# Fitting a helical minibinder to a DUF4878 protein

## The site

A surface that mixes greasy and charged side chains poses a double problem: a binder must cover the nonpolar groups without stranding the charged ones away from water or a partner. The site considered here, on a DUF4878 domain-containing protein from Enterobacterales, is a mostly helical surface of this kind, with methionines and a valine among lysines, glutamines and an aspartate. All structures are computed, and every verdict on binding comes from a prediction for the interface, not from a measurement.

Target sequence: MKKRVSVAMLLIGGILLSGCGEKEPGEVAKDFYLAVEKKDVDKAYGMLYLNDADLNKEMQVKGKLQMIIGESSKSISARGGTKNVEIGEVTMGESTAKVALHVTFKNGTDKNERFNLRQKDKEWKVLLR

Starting binder, 93 residues: GELSEEERREFMYYLGGKMAAMDDMLYGDEPELSQDEELKQAVAETSAQLQGFIEQAEQGMTEEERQQLKAEADAAFAEVEEKYKAARARARQ

This is the structural model for those sequences.
Amino acid sequence: MKKRVSVAMLLIGGILLSGCGEKEPGEVAKDFYLAVEKKDVDKAYGMLYLNDADLNKEMQVKGKLQMIIGESSKSISARGGTKNVEIGEVTMGESTAKVALHVTFKNGTDKNERFNLRQKDKEWKVLLR
Amino acid sequence: GELSEEERREFMYYLGGKMAAMDDMLYGDEPELSQDEELKQAVAETSAQLQGFIEQAEQGMTEEERQQLKAEADAAFAEVEEKYKAARARARQ
């Protein structure tokens, strides 16, 4: 008689979800810059590091984002539009990162955009200042 | 006529931006201002008022109502700006 062992100790259920599907801080900063460029307030908001003081202040934070989007849109338009966005230097701390994006514009100028990021729940988030 | 959801959302962001500016008056480059009771009270009262306007916009709003609430918000913010100037003057004495 074949006996079925119901003592299933399958270690399969012990899979840790660390590292998989997590974007690097350079990619997060680039995606945040592009969300701002596209005027996508909700996407940009979802990428922010929100501390306890930011809780219940969603409209205030989105209001700041809308002001940043307005200023960014003016600057980009004055330069003929974005040509390219490259991830430049990335400096890593223990749970922090600094990213420089190299942005080139259709009028032939360029600019370095710098971002500070902090990890929350194993995801890189952008610090808005 | 009735504002679209997008138009109401843009107005809510406008009001939120005013509230963020008032927080910067208290917690910006002059940290002693966060201790000024007259400024603290003005920011708290006006922020609560603007939060109420945001909640009205979420429920629906006409263009006429938006213009009326915008005028009220701008006037209330201007009063907070005057209290901010007074608080700065007190801090520099």
């Amino acid at each position: 008689m074949k006996k079925r062992v119901s003592v299933a100790m399958l270690l399969i259920g012990g899979i840790l979800l660390s590292g998989c599907g997590e974007k690097e801080p350079g990619e997060v900063a680039k995606d945040f810059y592009l969300a701002v460029e596209k005027k996508d307030v909700d996407k940009a908001y979802g990428m922010l590091y929100l501390n306890d003081a930011d809780l219940n202040k969603e409209m205030q934070v989105k209001g700041k984002l809308q002001m940043i989007i307005g200023e960014s849109s003016k600057s980009i338009s004055a330069r003929g539009g974005t040509k390219n966005v490259e991830i430049g230097e990335v400096t890593m701390g223990e749970s922090t990162a600094k990213v420089a994006l190299h942005v080139t514009f259709k009028n032939g100028t360029d600019k370095n955009e710098r971002f500070n990021l902090r990890q929350k729940d194993k995801e890189w988030k952008v610090l808005l200042r | 006529g009735e504002l679209s959801e997008e138009e109401r959302r843009e107005f809510m962001y406008y009001l939120g931006g005013k509230m963020a500016a008032m927080d910067d008056m208290l917690y910006g480059d002059e940290p002693e201002l966060s201790q000024d009771e007259e400024l603290k009270q003005a920011v708290a009262e006006t922020s609560a008022q603007l939060q109420g306007f945001i909640e009205q916009a979420e429920q629906g709003m006409t263009e006429e109502e938006r213009q009326q609430l915008k005028a009220e918000a701008d006037a209330a913010f201007a009063e907070v700006e005057e209290k901010y100037k007074a608080a700065r003057a007190r801090a520099r004495q």

The starting binder engages the site mainly through helix 1. Its Y13 lies against target V41, M59, K62 and Q66 and hydrogen-bonds to D42. Binder M12 and, from helix 3, I54 also meet target M59, while binder M19 and A20 rest on target Q60 and K64, respectively. Binder D23 and D24 form salt bridges with target K57 and K64. Each mutant below carries one edit to the binder and is compared with the working design, the best one at that point.

## The later turns of helix 1, and helix 4

D24E is predicted to be harmless, with no gain either. The aspartate pairs with target K64, whereas the longer glutamate keeps the charge but finds no stable partner. This salt bridge appears dispensable, and the working design retains D24.

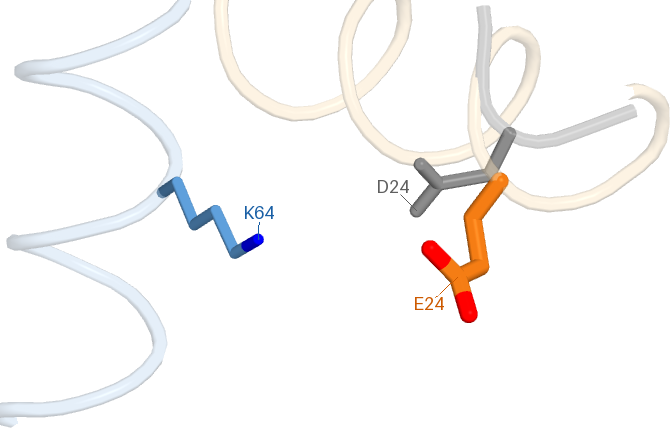
D24E beside target K64, with the old side chain in gray, the new one in orange and target residues in blue. Here and below, any dashes link polar atoms that lie close in one sampled model; a bond that most other predictions lack is treated as absent in the text.

A21L scores above the starting binder and becomes the working design. Alanine makes no lasting contact here, but leucine reaches target M67. A branched hydrocarbon suits the flexible, nonpolar methionine side chain, and burying the two together probably accounts for the gain.

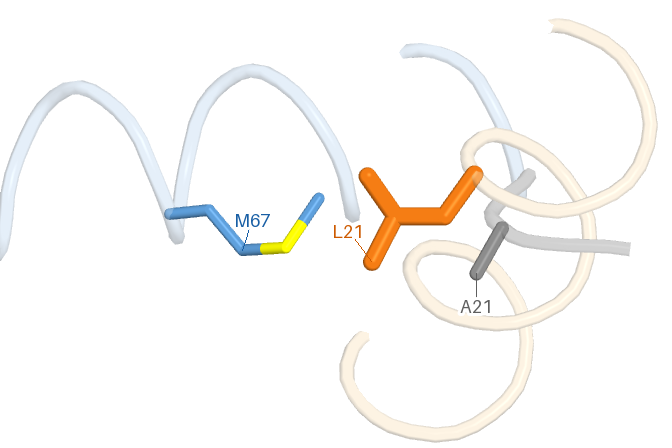
A21L with target M67.

K85A, in helix 4, scores level with the working design and is not kept. Neither residue engages the target. In the mutant's model, binder Y13 gains a hydrogen bond to target D42 and loses its packing on Q66, with no evident net effect.

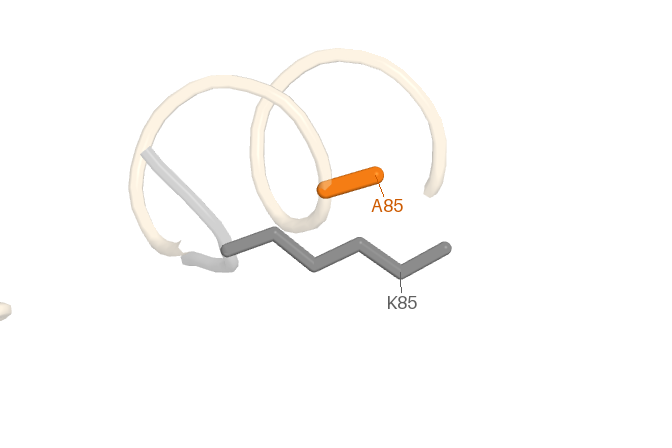
K85A, with no target residue near enough to draw.

## Helix 1 along target M59 to M67

M12F is predicted to be very harmful. The binder's methionine nestles against target M59, but with phenylalanine the complex can no longer be modelled with confidence. Both are hydrophobic, so the likely difficulty is shape: a rigid ring cannot bend around a neighbour as methionine can.

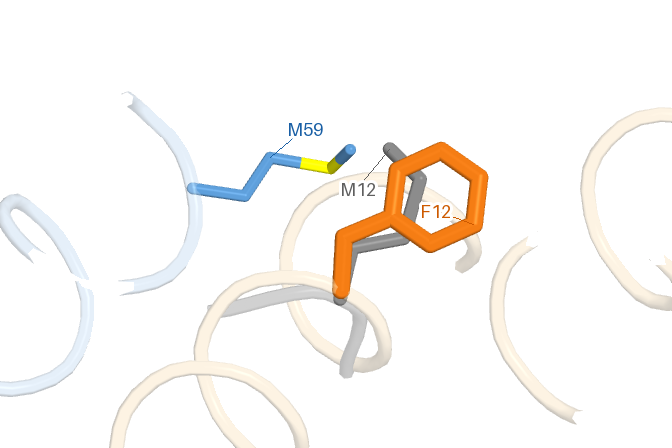
M12F with target M59.

With G17A the prediction hardly moves, and glycine stays. G17 only grazes target M59, G63, K64 and M67, while the alanine's methyl group settles against G63 and M67. There seems to be room for a methyl, though no reward for it.

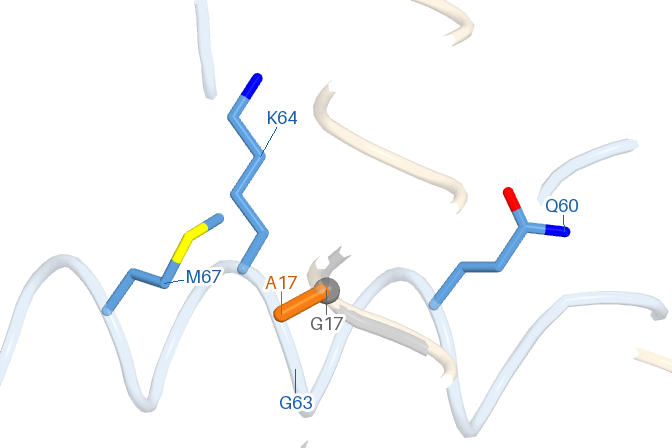
G17A among target Q60, G63, K64 and M67.

G16D scores far below the working design. Binder G16 sits in light contact with target M59, Q60 and G63, and the aspartate mutant has no reliable bound arrangement. Glycine presumably lets the helices approach closely, leaving little space for a side chain or for the water that a carboxylate needs.

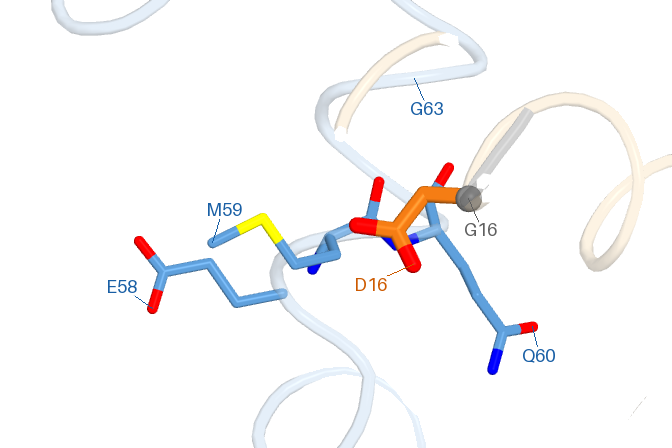
G16D, laid onto the earlier design's pose, with target E58, M59, Q60 and G63.

A20M is predicted to be harmful. In the working design the alanine touches target Q60, and methionine extends this to V61 and K64. The wider contact does not explain the loss, although the larger side chain may crowd a spot that alanine already fits.

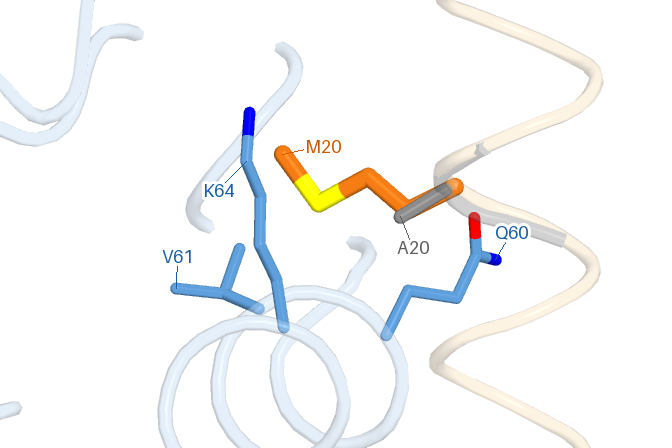
A20M against target Q60, V61 and K64.

L21K also falls below the working design. The leucine's contact with target M67 gives way to a complex whose geometry is uncertain. Taken with the alanine result, this suggests that position 21 benefits from nonpolar bulk, which a long chain ending in a charge supplies poorly.

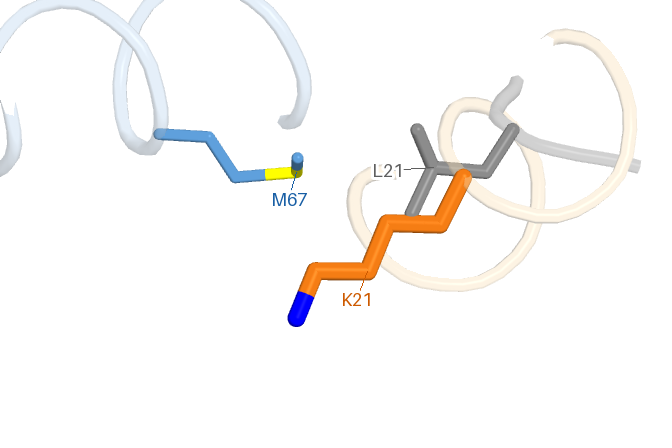
L21K with target M67.

## The early turns of helix 1, and helix 2

R9K is predicted to be helpful and is carried forward. The arginine has no persistent partner, whereas the lysine forms a salt bridge with target D42. Since both are positive, the advantage probably lies in how lysine's shorter side chain places its charge beside the carboxylate.

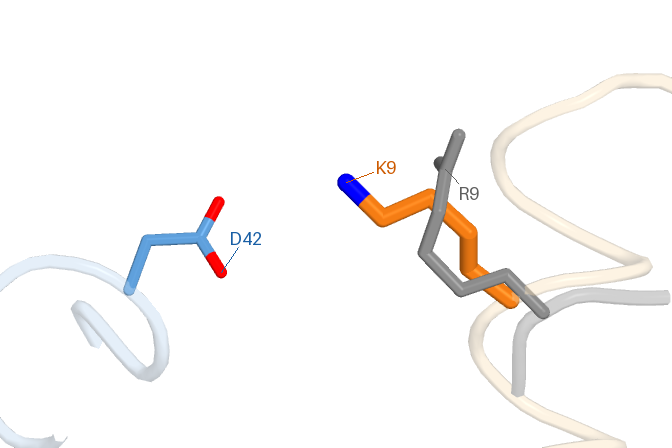
R9K with target D42.

For E10Q the prediction is neutral, so the edit is set aside. The glutamate only brushes target Q66, and the glutamine hydrogen-bonds to it, but binder M12 loses its contact with target M59. The two changes may offset each other.

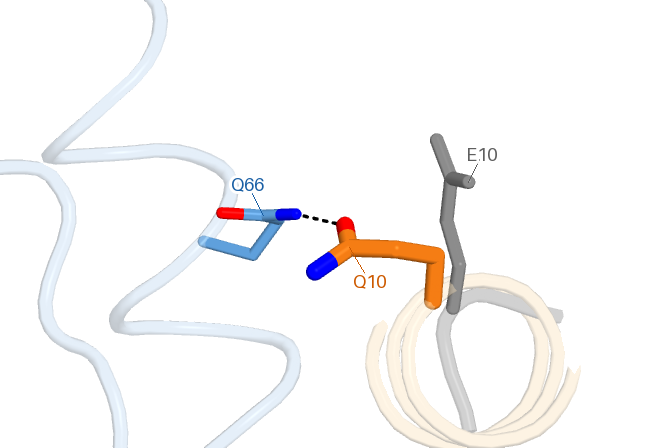
E10Q with target Q66.

L33S, in helix 2, scores above the working design and replaces it. Neither leucine nor serine holds a contact with the target, but binder E10 gains a hydrogen bond to target Q66 that involves the backbone. The benefit therefore looks indirect, perhaps a small shift in how helix 1 is seated.

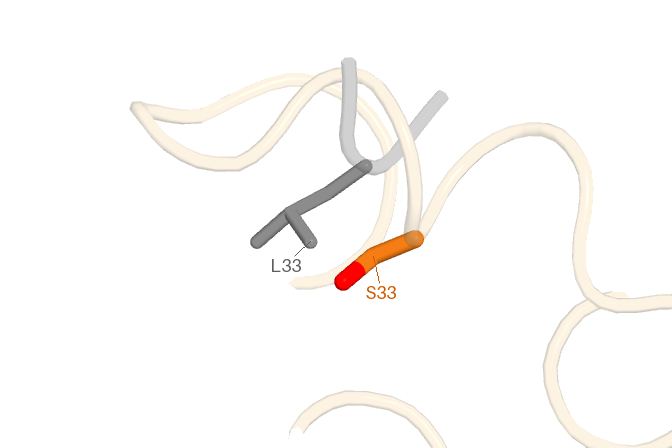
L33S, with no target residue near enough to draw.

## The middle of helix 1 and the surrounding scaffold

G16N is predicted to be severely harmful. The glycine's light contact with target M59, Q60 and G63 is replaced by a complex that cannot be placed with confidence. Asparagine is close to aspartate in size but uncharged, so their shared result points to crowding more than to charge.

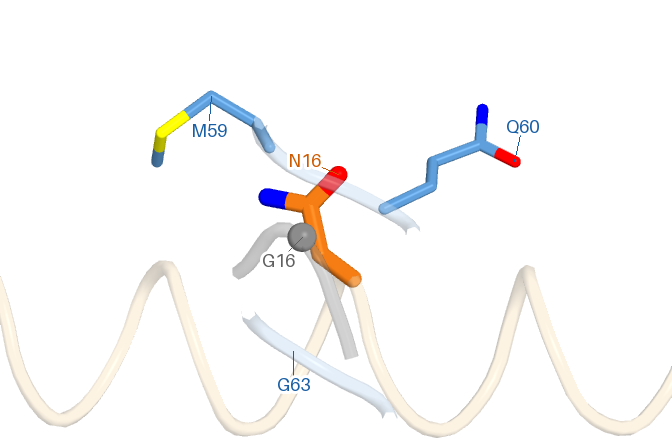
G16N with target M59, Q60 and G63.

The helix 3 edit F53W is predicted to be helpful, and the working design takes it up. Neither ring contacts the target steadily, so the interface does not explain the gain. The larger ring could alter the binder's own packing next to I54, but that is conjecture.

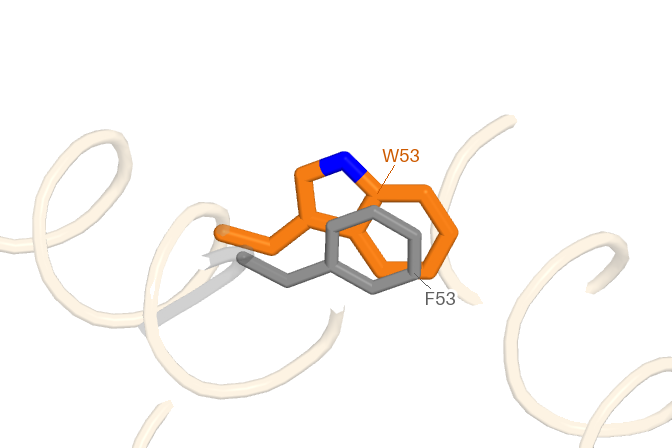
F53W, with no target residue near enough to draw.

Y13G drops far below the working design. The tyrosine spans target V41, M59, K62 and Q66 and hydrogen-bonds to D42; without it, no dependable pose emerges. Its ring and hydroxyl suit this mixed patch, and glycine removes both while also favoring a helix less, so their separate contributions remain unknown.

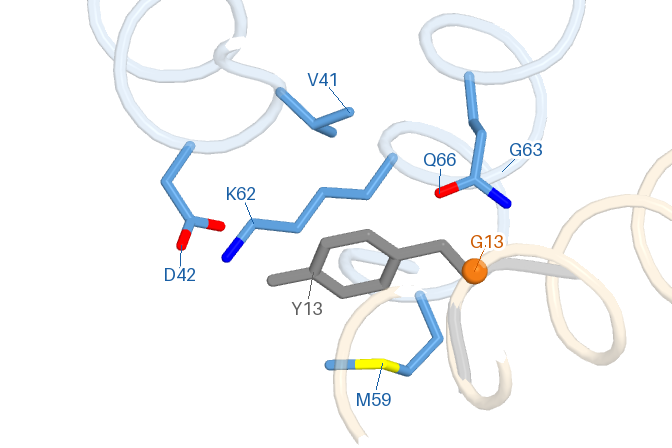
Y13G, laid onto the earlier design's pose, with target V41, D42, M59, K62, G63 and Q66.

Reversing a charge in helix 3 with E58R is predicted to be harmless, but brings no benefit and is not retained. The binder's glutamate stays clear of the target and the arginine merely skims target M59, apparently too little to matter.

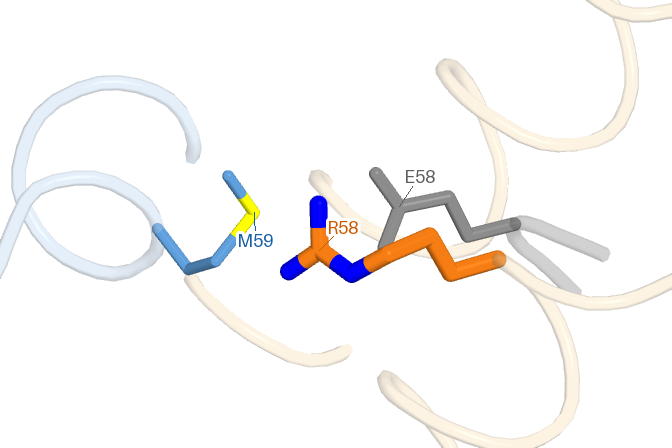
E58R near target M59.

S4T leaves the prediction essentially unchanged, and serine remains. In this loop near the binder's N-terminus, neither small hydroxyl-bearing residue has a steady contact with the target.

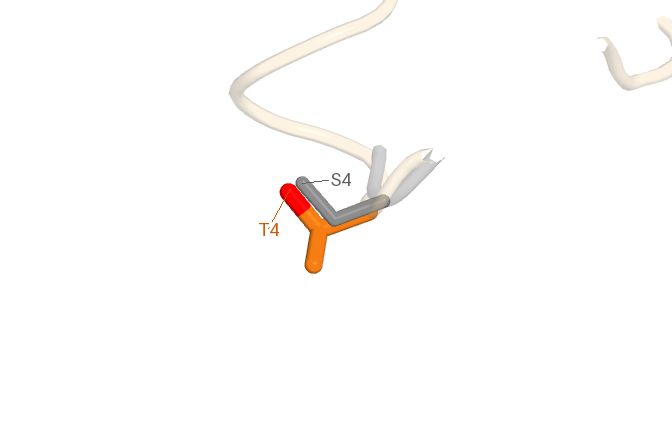
S4T, with no target residue near enough to draw.

G17K scores far below the working design. Glycine lies just within reach of target M59, G63, K64 and M67, and with lysine the model finds no convincing way to bind. A space that accepts alanine probably cannot hold so long a side chain, and repulsion from target K64 may add to the cost.

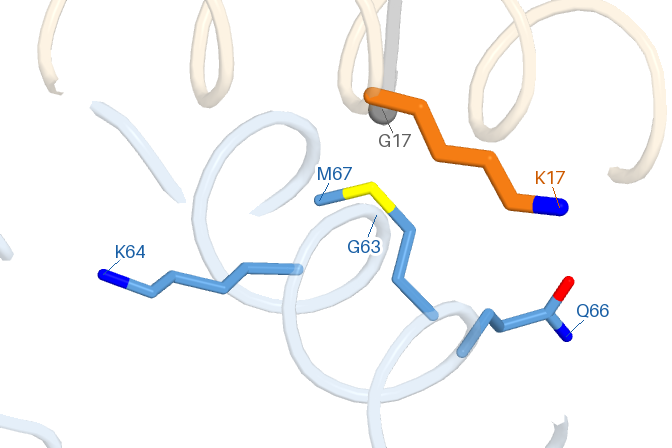
G17K with target G63, K64, Q66 and M67.

## The assembled interface

The best design is R9K + A21L + L33S + F53W. It scores far above the starting binder, and its interface is predicted with confidence.

Final sequence: GELSEEERKEFMYYLGGKMALMDDMLYGDEPESSQDEELKQAVAETSAQLQGWIEQAEQGMTEEERQQLKAEADAAFAEVEEKYKAARARARQ

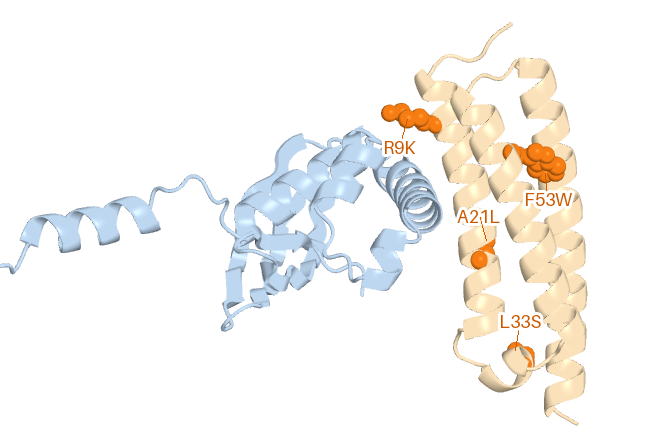
The final complex, with the target in pale blue, the binder in pale orange and the side chains that differ from the start as orange spheres.

The predictions favor a binder helix that lies close along target M59 to M67, with small residues at its middle and larger ones on either side. Binder position 13 is well served by tyrosine, covering target V41, M59, K62 and Q66 and bonding to D42. Position 12 prefers flexible methionine to phenylalanine against target M59, and position 21 prefers leucine against target M67. Between them, the models favor glycine at 16, glycine or alanine at 17, and alanine over methionine at 20.

At the edges, lysine at binder position 9 is favored for pairing with target D42, while the salt bridge from binder D24 to target K64 appears optional. Binder M19, D23 and I54 keep their contacts but are untested, and S33 and W53 are predicted to help without engaging the target. The changes to avoid, according to these models, are removing the tyrosine, putting a charge at 21, and adding bulk at 12, 16 or 20, or a long charged side chain at 17.